# Mutating an antibody Fv against a Cellia BTB domain-containing protein

The starting design is an antibody Fv modelled against a BTB domain-containing protein from Cellia. All structures and binding outcomes here are computational estimates, and none has been measured.

Target: MCKGFHSLQRDGQMVDVTIAAGGKIFKAHKLVLSVCSPYFQKIFLEHPSQHPILFMTDVNSHHMAGLLDFMYSGQVNVKYEDLPNFLKVAEALQVKGLHGEVGSLPVRTRRR

Starting design: VH: EVQLQQSGAELVKPGASVKLSCTSSGFTISRFFIQWVKQRPEEGLEWIGRILSGIDYTKYDPKFQGKATITVDTSSNTAYLQLNSLTSEDTALYYCTRGTRKGRIEFAYWGQGTLVTVSA VL: DIQMTQSPASLSASVGETVTITCRASGNIDSYLSWFQQKQGKSPQLLVYSASNLADGVPSRFSGSGSGTQYSLKINSLQPEDFGTYYCQHYTLFPFTFGGGTKLEIK

Co-folded model of the target and the binder:
């Protein structure tokens, strides 16, 4: 993953999708989500839109933020006690690589 | 040194159940994923599932849902694989495996395997 | 489910030769791939993770490469201890699946 994509996402620059989760609004790039998640890729390919708004009613804002951090940077910190719930959300959203690179303590992976 | 010691070979009849054990030495099992892998001579390796020790979190390959149950007893530092309704297809070597603490690399340490033979 | 197709199924080679084993995934696995060696009568041992990273203690004559759906394990200058069966495995998404294996035999 190009290091600059995370900065663009944080600054809301060149974003083309909006995600509403847990009462918070996240802006992101369809291309990044599609590469990192077949779940998002299928949505964007089957129902193309210039700027879709996705309502994630079963995903809290902390989990969505963590998944975005992982997709953009390859790293995320998750409390051990929350790890099972975080991993269930990551599975439902088909986030690549996350389940195979977790250990027993805060989720961390290689940067890419 | 990390070691995973598995229980001895099992000879069982079709329809029965068996419970295999995997005991960790040199460290506590808590806060690690313990995973189970099946090996048949002509079929290679199959991932069964995993458990996160110390928290009630398991995940299975759909092919083993209902067939396999993975549990852990943190006080004895032991993970278990229970296989139900045994058939000849369940005759295999069964391995437990664990990742590293640093680097978060899964499947780094393997037990010696337990042979389960299902025979009428 | 992502399926791993490994080739060849078996391979004969002499000590000192260089061999390459390949693994093809049915979907993009983004280098979330490991290679394992299993010697006769022994447990599998991790050789490579993340497609190209050698596990601790693995000799440098082993190397992994590839991206997307196609990956390779190369063994330079084969040694007697290298004969056995090699497996690839992806860990991109659940379930984790293994290739069918490549049996490396002495010629």
């Amino acid at each position: 993953m190009c290091k600059g994509f995370h900065s663009l996402q944080r600054d809301g620059q060149m974003v083309d999708v909006t995600i509403a989760a847990g009462g918070k609004i996240f802006k992101a790039h369809k291309l990044v989500l599609s590469v990192c998640s077949p779940y998002f890729q299928k949505i964007f390919l089957e129902h193309p839109s210039q700027h879709p708004i996705l309502f994630m009613t079963d995903v809290n804002s902390h989990h969505m933020a963590g998944l975005l951090d992982f997709m953009y940077s390859g790293q995320v910190n998750v409390k051990y006690e929350d790890l099972p719930n975080f991993l269930k959300v990551a599975e439902a959203l088909q986030v690549k690589g996350l389940h195979g690179e977790v250990g027993s303590l805060p989720v961390r992976t290689r940067r890419r | 040194e990390v070691q995973l010691q598995q229980s001895g070979a099992e000879l069982v009849k079709p329809g029965a159940s068996v419970k295999l054990s995997c005991t960790s030495s040199g460290f506590t099992i808590s806060r690690f994923f313990i995973q189970w892998v099946k090996q048949r001579p002509e079929e290679g390796l199959e991932w069964i599932g995993r458990i996160l020790s110390g928290i009630d979190y398991t995940k299975y390959d759909p092919k083993f849902q209902g067939k396999a149950t993975i549990t852990v007893d943190t006080s004895s530092n032991t993970a278990y694989l229970q296989l139900n309704s045994l058939t000849s297809e369940d005759t295999a070597l069964y391995y437990c495996t664990r990742g590293t603490r640093k680097g978060r690399i899964e499947f780094a340490y393997w037990g010696q395997g337990t042979l389960v033979t299902v025979s009428a | 489910d992502i399926q791993m197709t490994q080739s060849p199924a078996s391979l004969s080679a002499s000590v000192g030769e260089t061999v390459t084993i390949t693994c093809r995934a049915s979907g993009n696995i983004d280098s979330y791939l490991s290679w394992f060696q299993q010697k006769q009568g022994k447990s599998p041992q991790l050789l490579v993770y993340s497609a190209s990273n050698l596990a601790d203690g693995v000799p440098s004559r082993f190397s992994g490469s590839g991206s997307g759906t196609q990956y390779s394990l190369k063994i330079n200058s084969l040694q007697p201890e290298d004969f056995g069966t090699y497996y690839c495995q992806h860990y991109t998404l659940f379930p984790f699946t293994f290739g069918g294996g490549t049996k490396l035999e002495i010629k």

Numbering is sequential along each chain, with binder residues marked VH or VL. VH L52, I55 and Y57 rest on a helical target patch comprising Y80, P84 and L87. VL Y32 and CDR-L3 together cover target Q94 to E101. Salt bridges join VH K59 to target E91 and VL D30 to target K96.

Each round is compared with the reference, the best design so far.

## Round 1: VH L52->N

VH L52, in CDR-H2, lies against target Y80. With asparagine there, predicted binding is far weaker, and the starting design remains the reference. The variant cannot be placed reliably, but burying a polar amide beside the aromatic ring may be costly.

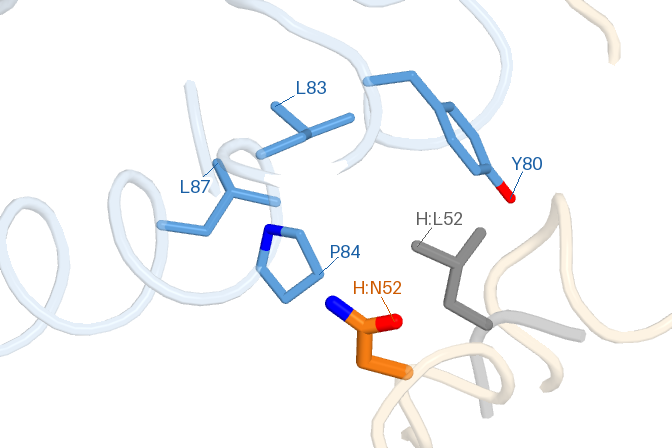
VH L52->N near target Y80, L83, P84 and L87, with the old side chain gray, the new one orange and target residues blue. Here and below, any dashes link polar atoms that lie close in one sampled model; the description keeps to bonds found in a majority of the models.

## Round 2: VH F33->L, VH G54->Y and VL Y32->P

VH F33 contacts target V102, VH G54 grazes target Y80, and VL Y32 covers target K96, G97 and E101. The triple mutant is a much poorer predicted binder and is dropped. Its position on the target is uncertain. Lost aromatic surface, added bulk or a proline-distorted loop could each be responsible.

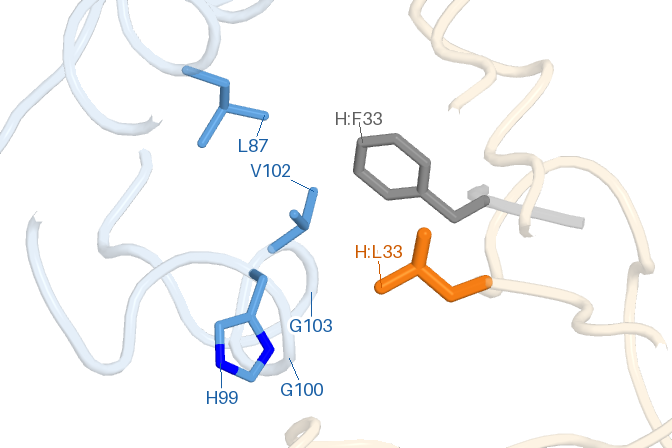
VH F33->L beside target L87, H99 and V102.

## Round 3: VH R104->Q

VH R104, in CDR-H3, brushes target E101 and G103 to P106. The predicted effect of glutamine is negative, so arginine stays. The new residue makes no lasting contact, the Fv shifts, and VL Y32 loses target E101. The positive charge may help hold the loop near that glutamate.

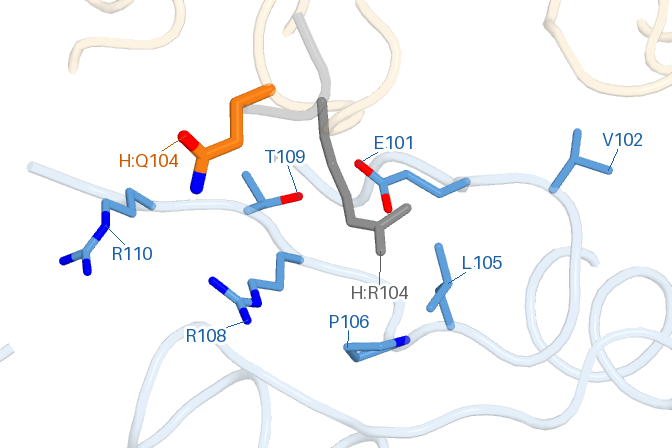
VH R104->Q with target E101, L105 and P106.

## Round 4: VH E106->L

VH E106, also in CDR-H3, only skims target G100, V102 and G103. Leucine makes predicted binding stronger, and this variant becomes the reference. VH L106 settles against target G100. Glycine leaves its backbone accessible, and a nonpolar side chain can probably cover it without the cost of stripping water from a carboxylate.

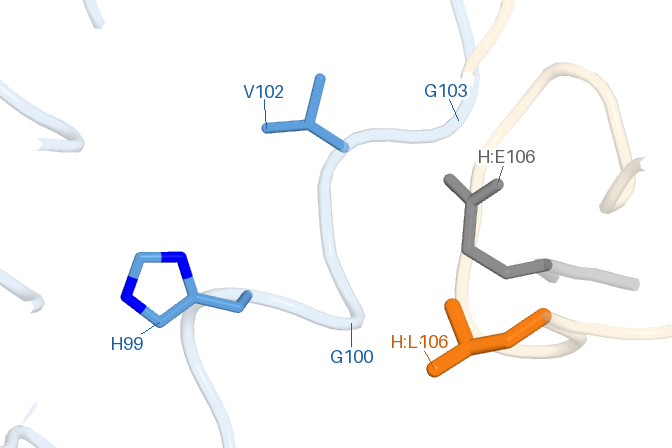
VH E106->L near target G100, V102 and G103.

## Round 5: VH Y57->N and VL L93->I

VH Y57 leans on target L87, while VL L93 fits against target P38, Q94 and K96. Together the mutations give far weaker predicted binding, and neither is kept. No dependable arrangement emerges. Losing the ring or moving the aliphatic branch nearer the backbone could spoil the fit.

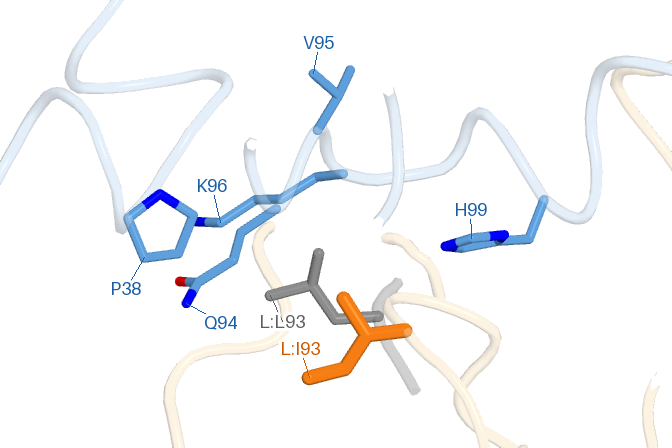
VL L93->I among target P38, Q94 and K96.

## Round 6: VH R101->L, VH G103->R and VL L93->D

The backbone of VH R101 hydrogen-bonds to target S104, and VH G103 lightly touches target G100 to G103. VL L93 again starts against target P38, Q94 and K96. The predicted effect is strongly negative, leaving the reference unchanged.

VH R103 gains a salt bridge to target E101, but VH L101 loses the hydrogen bonds and VL D93 merely grazes target H99. The new charge pair seems unable to offset these losses, although no mutation can be blamed individually.

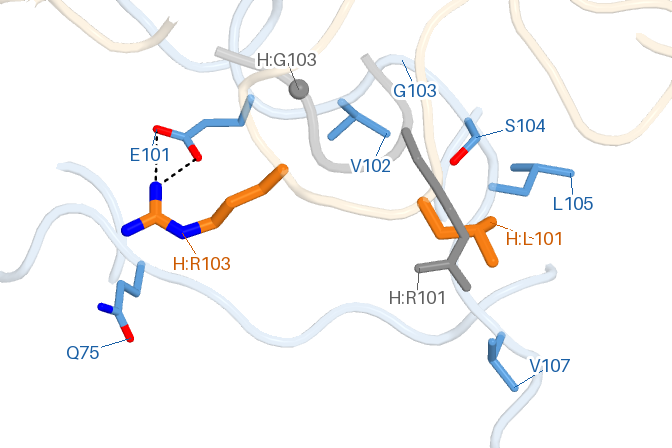
VH G103->R and VH R101->L near target E101, S104 and L105.

## Round 7: VH G103->V

The same lightly contacting VH glycine now changes alone. The result is a poorer predicted binder and is set aside. VH V103 gains a backbone hydrogen bond to target S104, and VL F96 meets target H99, so the contacts do not explain the decline. Valine's branching close to the backbone may constrain the loop.

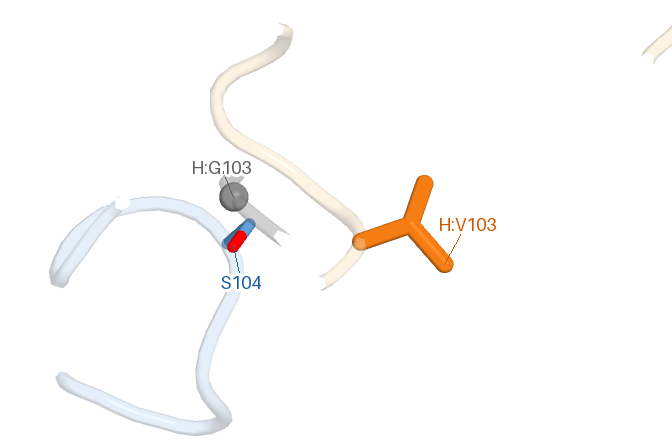
VH G103->V by target S104, with the old binder superimposed on the new pose.

## Round 8: VH L52->F

In the current reference, VH L52 touches target L105. Predicted binding is weaker with phenylalanine, which is not retained. The ring lies on target Y80 and the Fv shifts, suggesting that there is too little room for extra bulk.

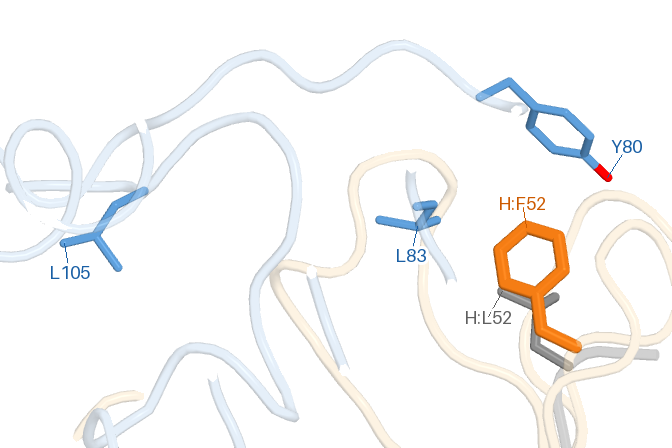
VH L52->F with target Y80, L83 and L105.

## Round 9: VH K102->D and VL T92->Y

VH K102 sits loosely by target E101 and G103. VL T92 contacts target K96 and forms a main-chain hydrogen bond with target G97. This pair yields a much poorer predicted binder and is discarded. The model finds no trustworthy placement. Aspartate might repel target E101, or tyrosine might crowd the backbone pairing.

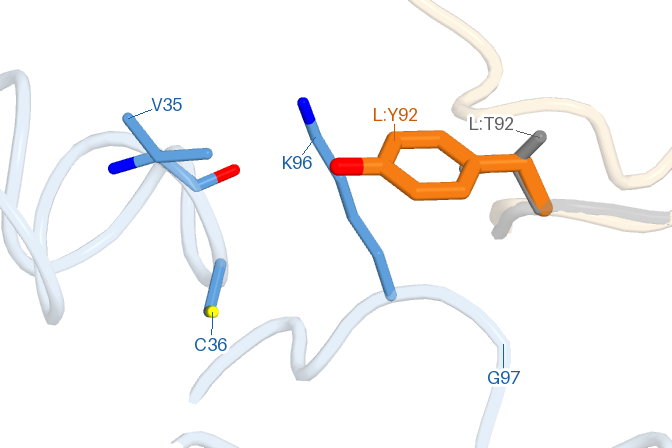
VL T92->Y near target K96 and G97, with the variant superimposed on the earlier design's pose.

## Round 10: VH I55->M

VH I55 nestles among target Y80, L83, P84 and L105. Methionine leaves predicted binding about the same, so isoleucine stays. VH M55 touches target Y80, E81 and P84, while VH L52 picks up target Y80 and L83. The patch appears to accept either nonpolar shape by redistributing its contacts.

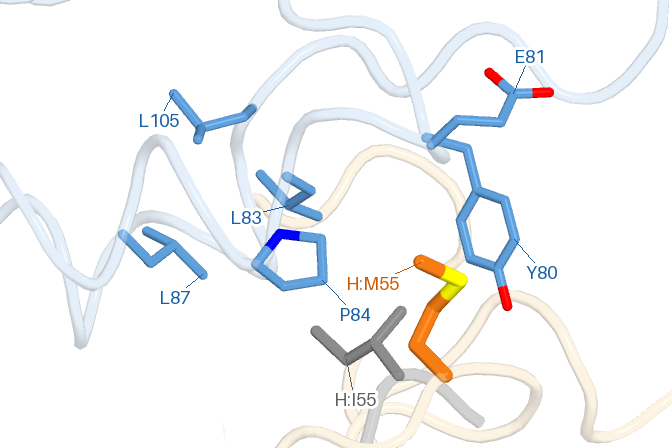
VH I55->M beside target Y80, E81, L83 and P84.

## Round 11: VH L106->V

VH L106 covers target G100. The predicted effect of shortening it is essentially neutral, and the reference keeps leucine. Valine reaches the same glycine, suggesting that nonpolar character matters more here than exact length.

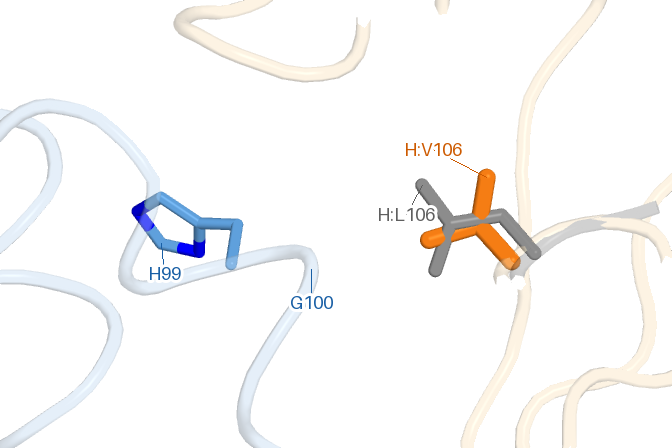
VH L106->V near target H99 and G100.

## Round 12: VH R31->E, VH G103->K and VL T92->V

VH R31, in CDR-H1, pairs backbones with target L105, and VH G103 skims target G100 to G103. VL T92 touches target K96 and bonds to the backbone of target G97. The combination is a better predicted binder and becomes the reference.

Both backbone bonds survive. VH E31 also rests on target L105, and VH K103 on target E101. Elsewhere, VH F33 gains a main-chain bond with target G103 and VH Y57 a hydrogen bond to target H99, though VL Y32 loses target K96. Valine's similarity in shape to threonine probably preserves the VL fit, but the gain cannot be assigned to one mutation.

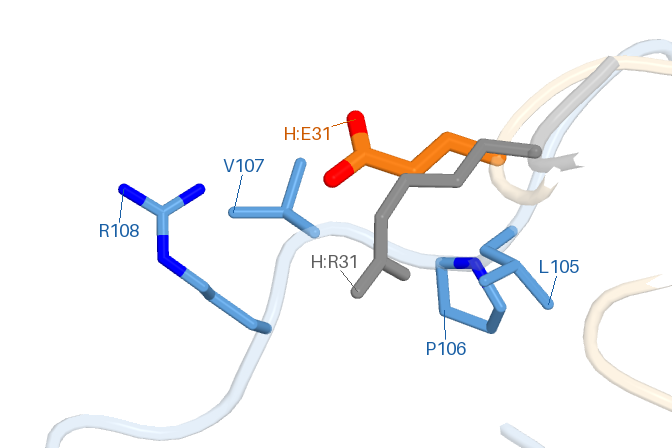
VH R31->E alongside target L105 to R108.

## Round 13: VH L52->G and VH I105->V

VH L52 contacts target L105, whereas VH I105 has no persistent partner. Predicted binding is stronger with both shortened, and the pair enters the reference.

The new residues make only glancing contacts. However, VH F33 and I55 now close around target L105, and VH Y57 hydrogen-bonds to the backbone of target L87. VH E31 and K103 lose their packing. Removing the leucine may make room for target L105, consistent with the poorer predictions for asparagine and phenylalanine, but VH V105 could also contribute.

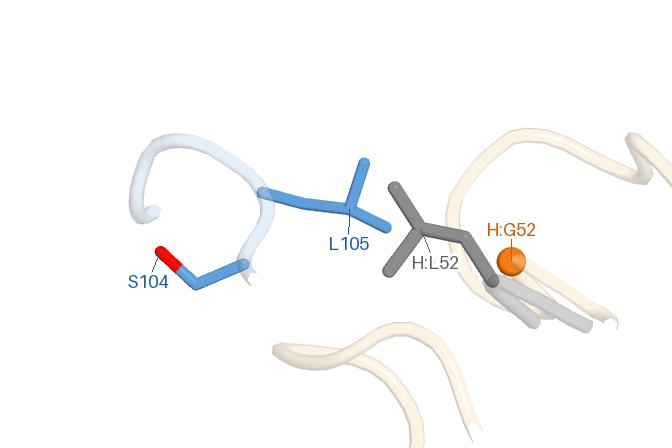
VH L52->G near target S104 and L105.

## Round 14: VL D30->E

VL D30, in CDR-L1, forms a salt bridge with target K96. Predicted binding hardly changes with glutamate, so aspartate remains. VL E30 keeps the bridge and adds packing against the lysine, whose flexibility probably accommodates either acid.

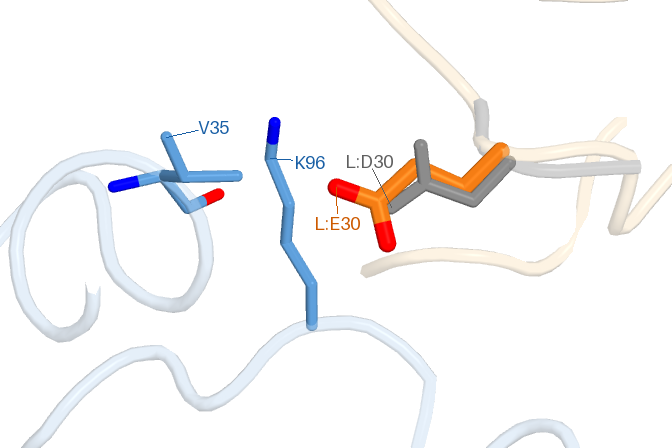
VL D30->E with target V35 and K96.

## Round 15: VH Y57->P

VH Y57 now lies against target L87, K88 and H99, and hydrogen-bonds to target E91, H99 and the L87 backbone. Proline has a strongly negative predicted effect and is rejected. The complex can no longer be modelled with confidence. Proline lacks both the aromatic ring and the hydroxyl, and it may also distort CDR-H2.

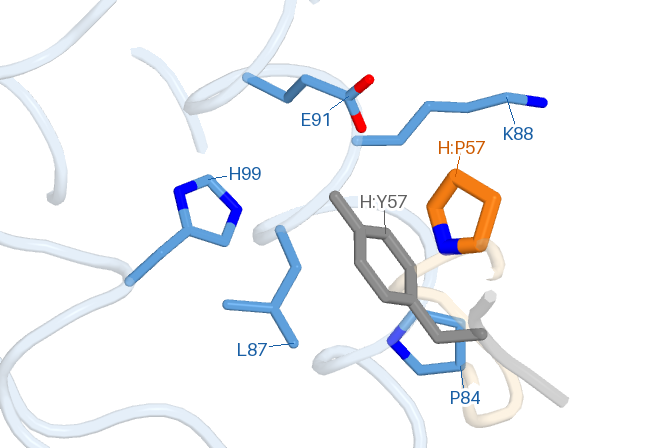
VH Y57->P near target L87, K88, E91 and H99, with the variant superimposed on the earlier design's pose.

## The final design

The best design is the reference from round 13, a far better predicted binder than the start, with a confidently modelled interface. It carries VH R31->E, L52->G, G103->K, I105->V and E106->L, plus VL T92->V.

Final design: VH: EVQLQQSGAELVKPGASVKLSCTSSGFTISEFFIQWVKQRPEEGLEWIGRIGSGIDYTKYDPKFQGKATITVDTSSNTAYLQLNSLTSEDTALYYCTRGTRKKRVLFAYWGQGTLVTVSA VL: DIQMTQSPASLSASVGETVTITCRASGNIDSYLSWFQQKQGKSPQLLVYSASNLADGVPSRFSGSGSGTQYSLKINSLQPEDFGTYYCQHYVLFPFTFGGGTKLEIK

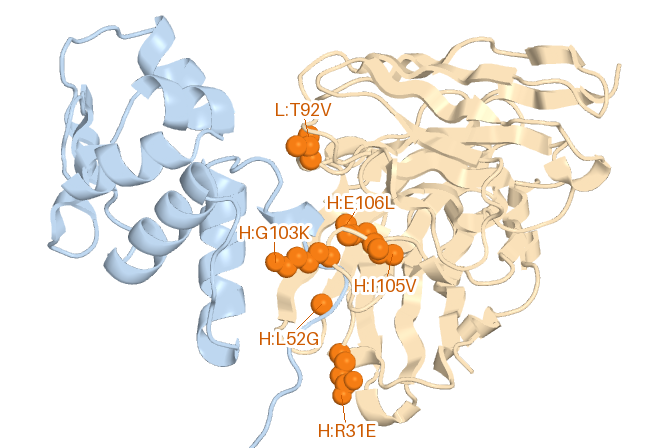
The whole final complex, with the target pale blue, the binder pale orange and side chains that differ from the start as orange spheres.

## What the predictions favor

On the target's helical patch, the predictions favor tyrosine at VH 57, which combines packing with hydrogen bonds, and isoleucine or methionine at VH 55. Target G100 suits an aliphatic residue at VH 106 better than glutamate. Glycine at VH 52, tested only alongside VH V105, appears to leave room for target L105 to meet VH F33 and I55.

Complementary charges surround these contacts: VH R104 pairs with target E101, VH K59 with target E91, and either acid at VL 30 with target K96. The favored design also retains VL Y32 and L93 against the target's Q94 to E101 stretch, with threonine-sized valine at VL 92, though these positions were never tested alone.

The clearest changes to avoid are asparagine or phenylalanine at VH 52, proline at VH 57, valine at VH 103 and glutamine at VH 104. An added salt bridge or hydrogen bond does not by itself ensure stronger predicted binding.